Editing a nanobody against a bacterial carrier domain

The target was a carrier domain-containing protein from Alphaproteobacteria.

Target sequence: MALTEALLIQNIREFSGFDGEPTIDTPLFSSGALDSVAMLDLIAFIEKATGIEIRADEVTLDNFDTAERILRFAGERVA

Starting nanobody, numbered sequentially along the chain: QVQLVESGGGLVQAGGSLRLSCAASGRILSRSDVGWYRQAPGKQRELVAAINVLDITSYGDFVKGRFTISRGNAKNTVYLQMNSLSVEDTAVYYCAATRKFPFDIEGYTDGNMDYWGQGTQVTVSS

A model of the two together, with the target as the first chain:
């Protein structure tokens, strides 16, 4: 399964209870819109969709605070 | 309804060690970022250490490797191991937890923390 922008944004809307329509550059965690439980769920979703293994030290603001950053991070690790 | 309870404070000689514990009712700590804060008389409360839900730790600059924050095996308790204590470490130490995910140490502001303990006194004598 490949991780697309549409699939990721749909997951953010449906799982996390995000109110409204996020864009690829919407701050997700730094804004308070998603919480730590949402982070755990998001990591599991990304790993299932891509087959990558995410290390805890890779979960940073630069890699995870927007959909655009998540897609870049995951794309760099998909072989 | 959620109560954080600190323990392990007390009187210790300079150069000594103490281990603080923070426990909560239910399993709130395993699903929260947790921070230890301290407040000395006449000073503002300051972050000592934090541990996120992924077990990544952060420390205030003054810690300089002397303290270690950790979770217990069931992740239901959080500890602060304090070594090489000095009189400057004398303060009330507070455990606090948040459901937010701040990413880095600057995000552990007092306003971002959802739950606070009552504090435990640490006194370092010369």
């Amino acid at each position: 399964m490949a991780l697309t922008e549409a699939l990721l944004i749909q997951n953010i809307r449906e799982f996390s209870g995000f109110d409204g329509e996020p864009t690829i550059d919407t701050p997700l965690f730094s804004s308070g819109a998603l919480d730590s439980v949402a982070m755990l769920d998001l990591i599991a979703f990304i790993e299932k969709a891509t087959g990558i293994e995410i290390r805890a030290d890779e979960v940073t603001l630069d890699n995870f605070d927007t959909a655009e950053r998540i897609l870049r991070f995951a794309g760099e690790r998909v072989a | 309804q959620v109560q954080l309870v600190e323990s392990g404070g007390g009187l210790v000689q300079a150069g000594g060690s103490l281990r603080l514990s923070c426990a909560a009712s239910g399993r709130i700590l395993s699903r929260s970022d947790v921070g230890w804060y301290r407040q000395a008389p006449g000073k503002q409360r300051e972050l000592v250490a934090a541990i996120n839900v992924l077990d990544i730790t952060s420390y205030g600059d003054f810690v300089k490797g002397r303290f270690t924050i950790s979770r217990g095996n069931a992740k239901n308790t959080v500890y602060l191991q304090m070594n090489s204590l000095s009189v400057e470490d004398t303060a009330v130490y507070y455990c606090a937890a948040t459901r937010k995910f701040p990413f880095d140490i600057e995000g552990y502001t007092d306003g971002n923390m959802d739950y606070w303990g009552q504090g435990t006194q640490v006194t370092v004598s010369s």

All structures and binding effects described here were computed, not measured.

Variant 1 combined S32L in CDR1 with R99S in CDR3. The binder's Ser32 had no stable contact, while its Arg99 made backbone hydrogen bonds with target Ser36. The calculation favored the pair, and this design became the parent. Ser99 kept those bonds, as backbone chemistry would allow, Leu32 found no partner, and binder Phe101 gained target Phe29. Neither edit could be credited alone.

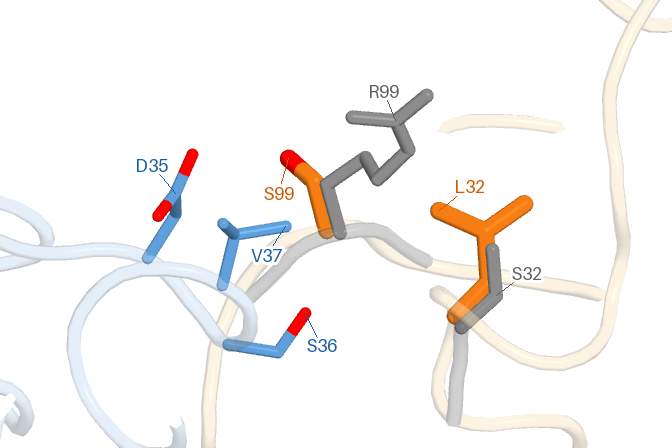
R99S and S32L near target Asp35, Ser36 and Val37, with old side chains gray, new ones orange and target residues blue. In every panel, a dashed line is a polar contact in that particular model; the description keeps to bonds found in a majority of the models.

Variant 2 carried S99R and F103L in CDR3. Ser99 had bonded to target Ser36, and Phe103 had rested against target Phe29, Met39, Thr60, Leu61, Phe64 and Asp65. Predicted affinity was far lower, and the parent stayed. No reliable complex emerged. Since the starting design had accommodated Arg99, losing the aromatic ring from a largely hydrophobic patch was the likelier cause.

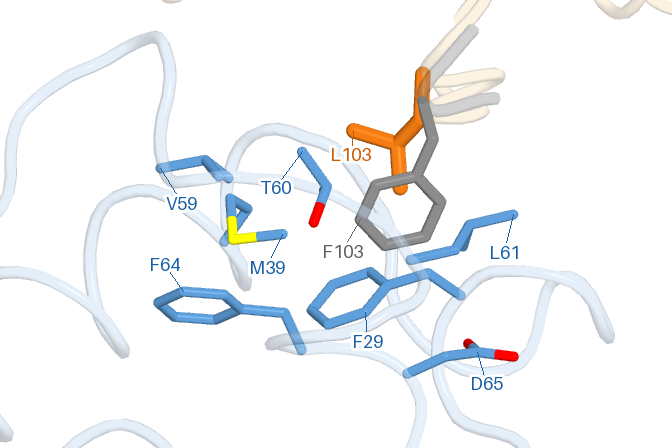
F103L among target Phe29, Met39, Leu61 and Phe64.

Variant 3 introduced R31K in CDR1 and T109S in CDR3. Arg31 had made a backbone hydrogen bond to target Ser36, whereas Thr109 had no lasting partner. The modelled interaction got stronger, and both edits were kept. Lys31 lay against target Val37, and Ser109 remained free. Binder Phe101 gained a backbone hydrogen bond to target Ser36 but lost Phe29, and other contacts shifted both ways, leaving no clear explanation.

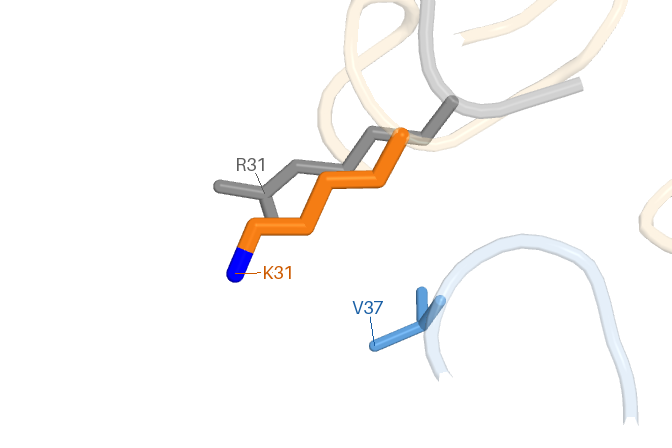
R31K beside target Val37.

Variant 4 joined K31N with L54M in CDR2 and F101Q in CDR3. Lys31 had touched target Val37, Leu54 target Ile43 and Val59, and Phe101 target Ser36, Met39 and Val59. The set was strongly disfavored by the calculation and was dropped. The binder could not be placed with confidence. Polar glutamine plausibly suited the methionine and valine poorly, though its effect was not isolated.

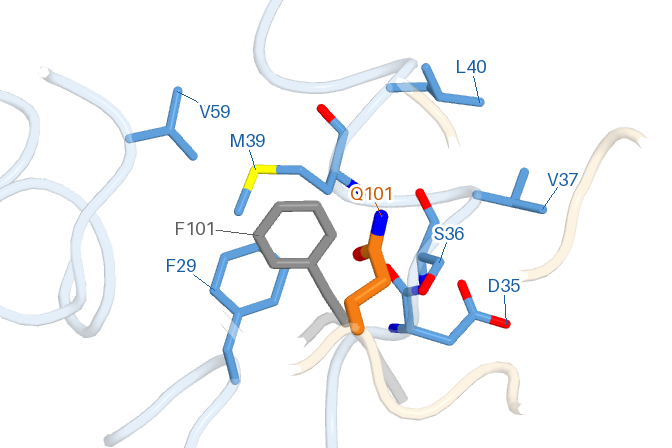
F101Q, overlaid on the parent complex, near target Ser36, Met39 and Val59.

Variant 5 made the reversions K31R and S99R, plus P102L in CDR3. Lys31 had contacted target Val37 and Ser99 target Ser36, while Pro102 had no persistent contact. Predicted affinity was higher, making this the parent. Both arginines kept their predecessors' contacts, and Leu102 engaged nothing steadily. Binder Lys100 gained a backbone hydrogen bond to target Ser36, and Phe103 added target Phe64 and Asp65. Removing a rigid proline may have let the loop settle.

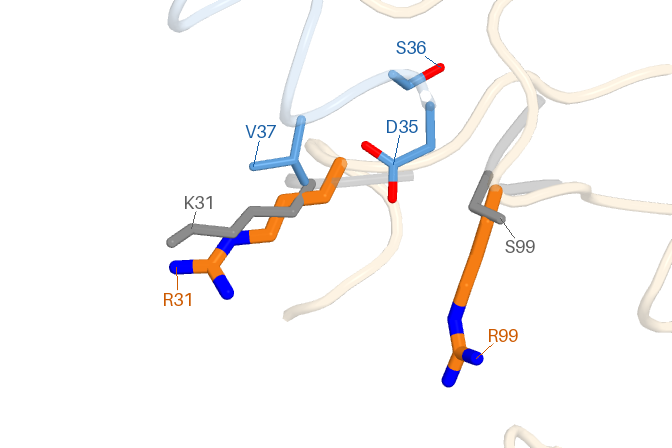
S99R and K31R near target Asp35, Ser36 and Val37.

Variant 6 paired I56Y in CDR2 with F103M. Ile56 had touched target Ala56, and Phe103 had covered its patch, now including target Val59. The edits were expected to reduce affinity greatly and were discarded. Tyr56 reached target Ala56 and Asp57, but Met103 retained only target Phe29, Thr60 and Leu61. A flexible hydrophobic chain apparently could not replace the broad ring.

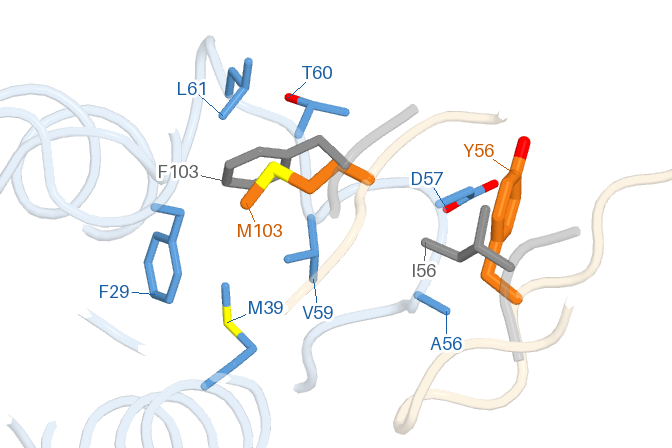
F103M and I56Y with target Phe29, Ala56, Asp57, Thr60 and Leu61.

Variant 7 comprised R31N, F103L and, also in CDR3, N112G. Arg31 had lain against target Val37 and Phe103 against the patch around target Phe29, while Asn112 had no stable contact. This was computed to be highly unfavorable, so the parent remained. No dependable binding arrangement was found, and the F103L shared with variant 2 was a reasonable suspect.

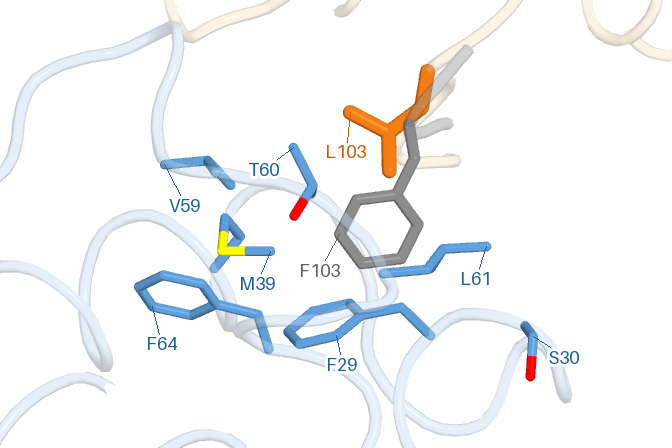
F103L near target Phe29, Ser30, Met39 and Leu61.

Variant 8 brought in V53W in CDR2, R99Y and F103W. Val53 had touched target Ser36 and Leu40, Arg99 had bonded to that serine, and Phe103 had occupied its patch. The calculation strongly disfavored them, and none was kept. The binder's position became uncertain. The bulky aromatic groups may have crowded the interface, but no contacts were available to confirm this.

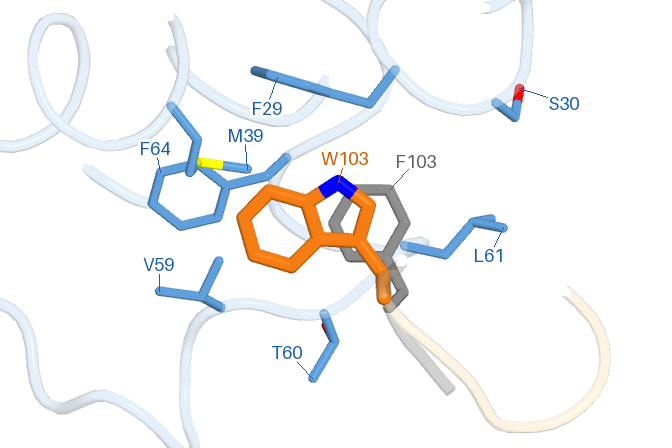
F103W, superimposed on the parent complex, among target Phe29, Met39 and Phe64.

Variant 9 contained R99Q and F101L. Both old residues had made backbone hydrogen bonds with target Ser36, and Phe101 had also pressed against target Phe29, Ser36, Met39 and Val59. Predicted affinity was much lower, and the parent stood. No trustworthy complex formed even with Phe103 present. Because position 99 had tolerated serine, the loss of the ring at 101 seemed more important.

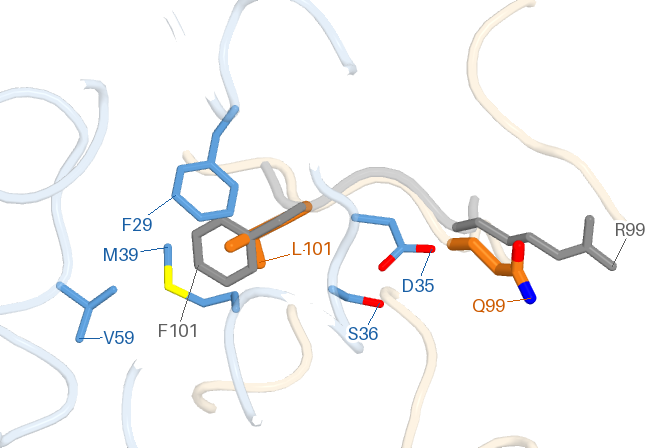
F101L and R99Q near target Phe29, Ser36, Met39 and Val59.

Variant 10 made K100G, F103L and N112D, all in CDR3. Lys100 had a backbone hydrogen bond to target Ser36, Phe103 had spanned the hydrophobic patch, and Asn112 had lacked a steady partner. The modelled interaction got far weaker, and the edits were set aside. Its geometry was unreliable. Glycine may have loosened a loop already missing a ring.

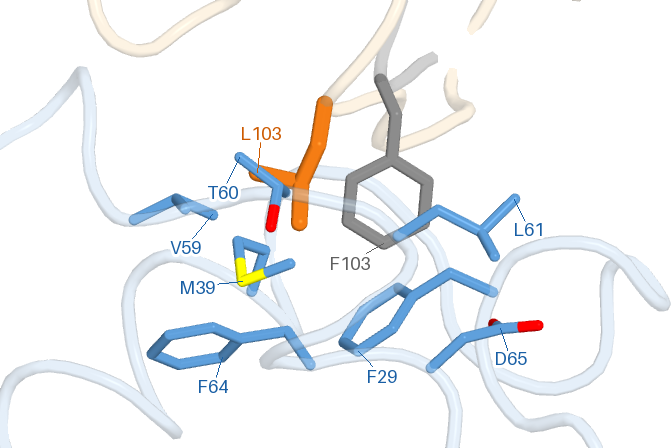
F103L, laid over the parent complex, with target Phe29, Leu61 and Asp65.

Variant 11 combined K100N, F101N and F103Y. Lys100 and Phe101 had bonded to target Ser36, and both phenylalanines had touched target Phe29, Met39 and Val59. These edits were computed to be very unfavorable and were not retained. No convincing placement resulted. Adding an amide and a hydroxyl over nonpolar surface was plausibly costly, although tyrosine could not be judged separately.

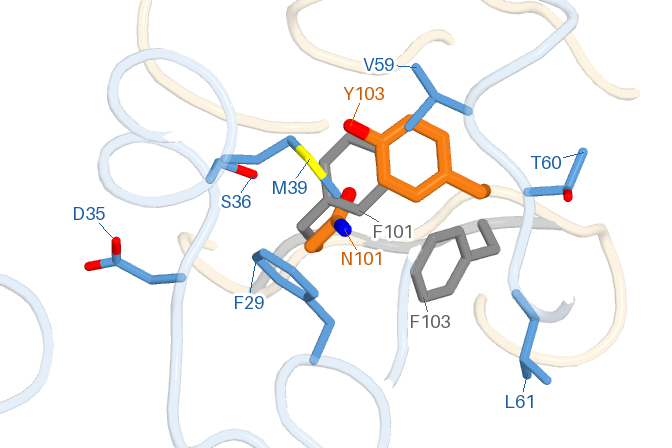
F103Y and F101N, overlaid on the parent complex, near target Phe29, Ser36 and Met39.

Variant 12 grouped R31N, K100G and F103L. The old residues had contacted the target at Val37, Ser36 and the hydrophobic patch, respectively. The combination was expected to reduce affinity sharply, leaving the parent in place. As with every variant containing Leu103, the complex could not be modelled reliably, which again suggested that leucine covered too little surface.

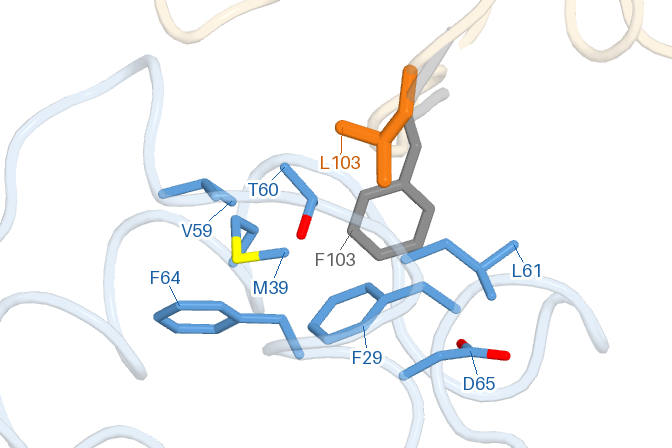
F103L, superimposed on the parent complex, beside target Met39, Val59 and Phe64.

Variant 13 carried L54V, R99H and F103G. Leu54 had touched target Ile43 and Val59, Arg99 had bonded to target Ser36, and Phe103 had covered its usual patch. Predicted affinity was far lower, and the edits were dropped. His99 preserved the backbone bonds, but Val54 reached only target Val59, and Gly103 merely grazed target Leu61. Lost hydrophobic packing was the likely cause.

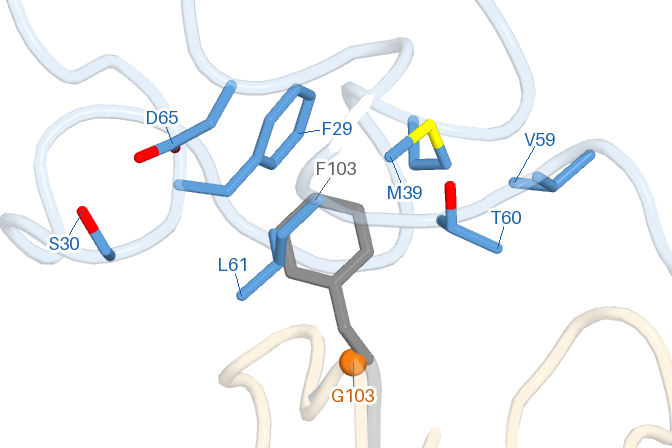
F103G with target Phe29, Met39, Val59 and Leu61.

Variant 14 introduced I28P in CDR1, I56W in CDR2 and Y108F in CDR3. Of the old residues, only Ile56 had a stable contact, with target Ala56. The calculation favored this design, which became the parent. Trp56 only brushed target Ala56 and Asp57, while Pro28 and Phe108 made no lasting contact. Binder Leu54 traded target Ile43 for Ala56. These small shifts did not explain the gain.

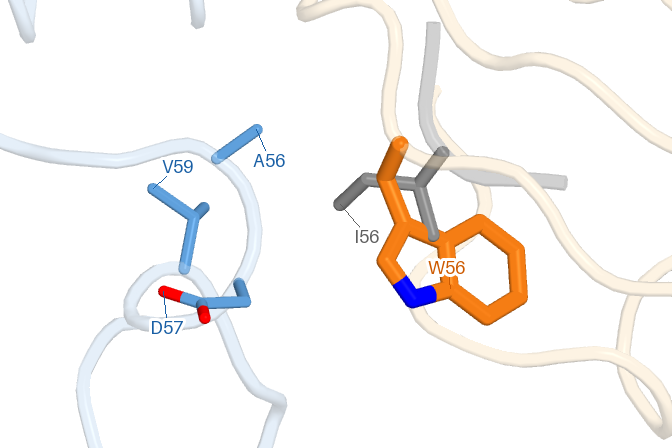
I56W beside target Ala56, Asp57 and Val59.

Variant 15 joined D33H in CDR1 with W56F and K100H. Asp33 and Lys100 had lightly touched target Ser36, and Trp56 had skimmed target Ala56 and Asp57. The modelled interaction got much weaker, so the parent was retained. Both histidines still grazed the serine, Phe56 rested on target Asp57, and binder Leu54 regained target Ile43. The contacts offered no reason for so large a loss.

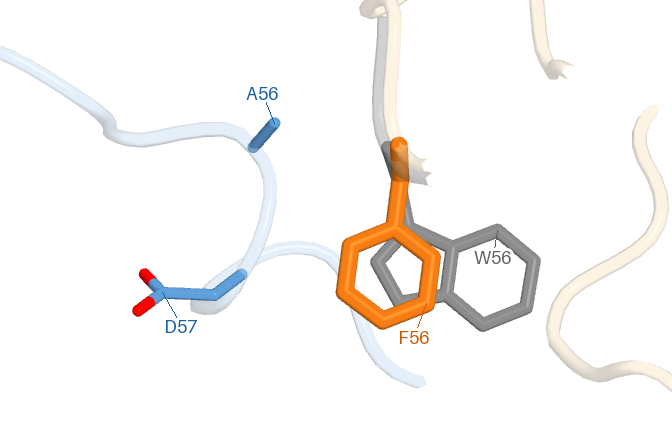
W56F beside target Ala56 and Asp57.

Variant 16 paired R31K with L32F. Arg31 had made a backbone hydrogen bond to target Ser36 and leaned on Val37, while binder Leu32 had only brushed the serine. Predicted affinity was essentially unchanged, and the parent stayed. The new residues reproduced the old contacts, which probably explained the tie. Binder Arg99 gained a salt bridge to target Asp35 without evident net benefit.

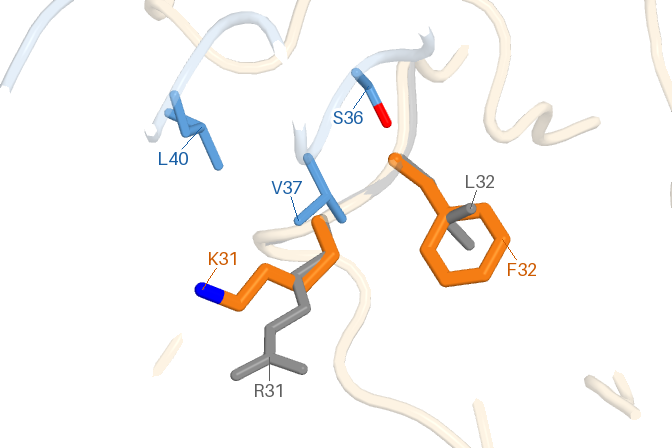
R31K and L32F near target Ser36, Val37 and Leu40.

The best design overall was variant 14, which differed from the start by I28P, S32L, I56W, P102L, Y108F and T109S. Its interface was modelled with confidence, and its predicted affinity was far higher than that of the starting nanobody.

Final sequence: QVQLVESGGGLVQAGGSLRLSCAASGRPLSRLDVGWYRQAPGKQRELVAAINVLDWTSYGDFVKGRFTISRGNAKNTVYLQMNSLSVEDTAVYYCAATRKFLFDIEGFSDGNMDYWGQGTQVTVSS

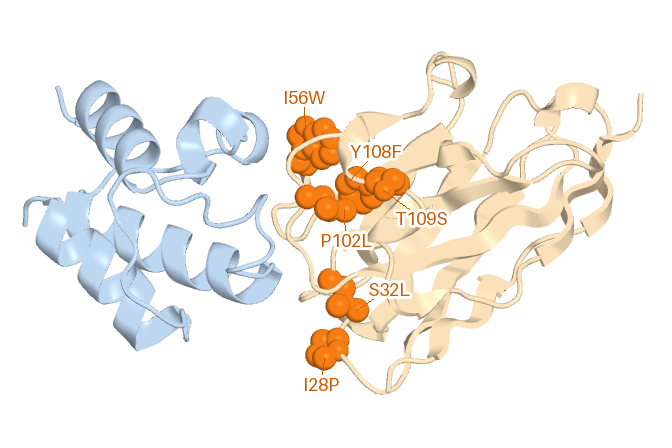
The whole final complex, with the target pale blue, the binder pale orange and side chains that differ from the start as orange spheres.

Against this target, the predictions favored phenylalanine at binder positions 101 and 103. Phe103 covered target Phe29, Met39, Val59, Thr60, Leu61, Phe64 and Asp65, while Phe101 lay against target Ser36, Met39 and Val59. Aliphatic CDR2 residues added packing, with Val53 on target Ser36 and Leu40, and Leu54 on target Ala56 and Val59. Position 99 supplied backbone hydrogen bonds to target Ser36 with either arginine or serine, and position 31 accepted a long arginine or lysine beside target Val37.

The calculations argued most against replacing either phenylalanine, whether with a smaller, larger or more polar residue. Every such variant was strongly disfavored, although each also carried other edits. The combination of D33H, W56F and K100H was also one to avoid. The edits that lasted all sat at positions with little or no direct contact, leaving the aromatic core intact.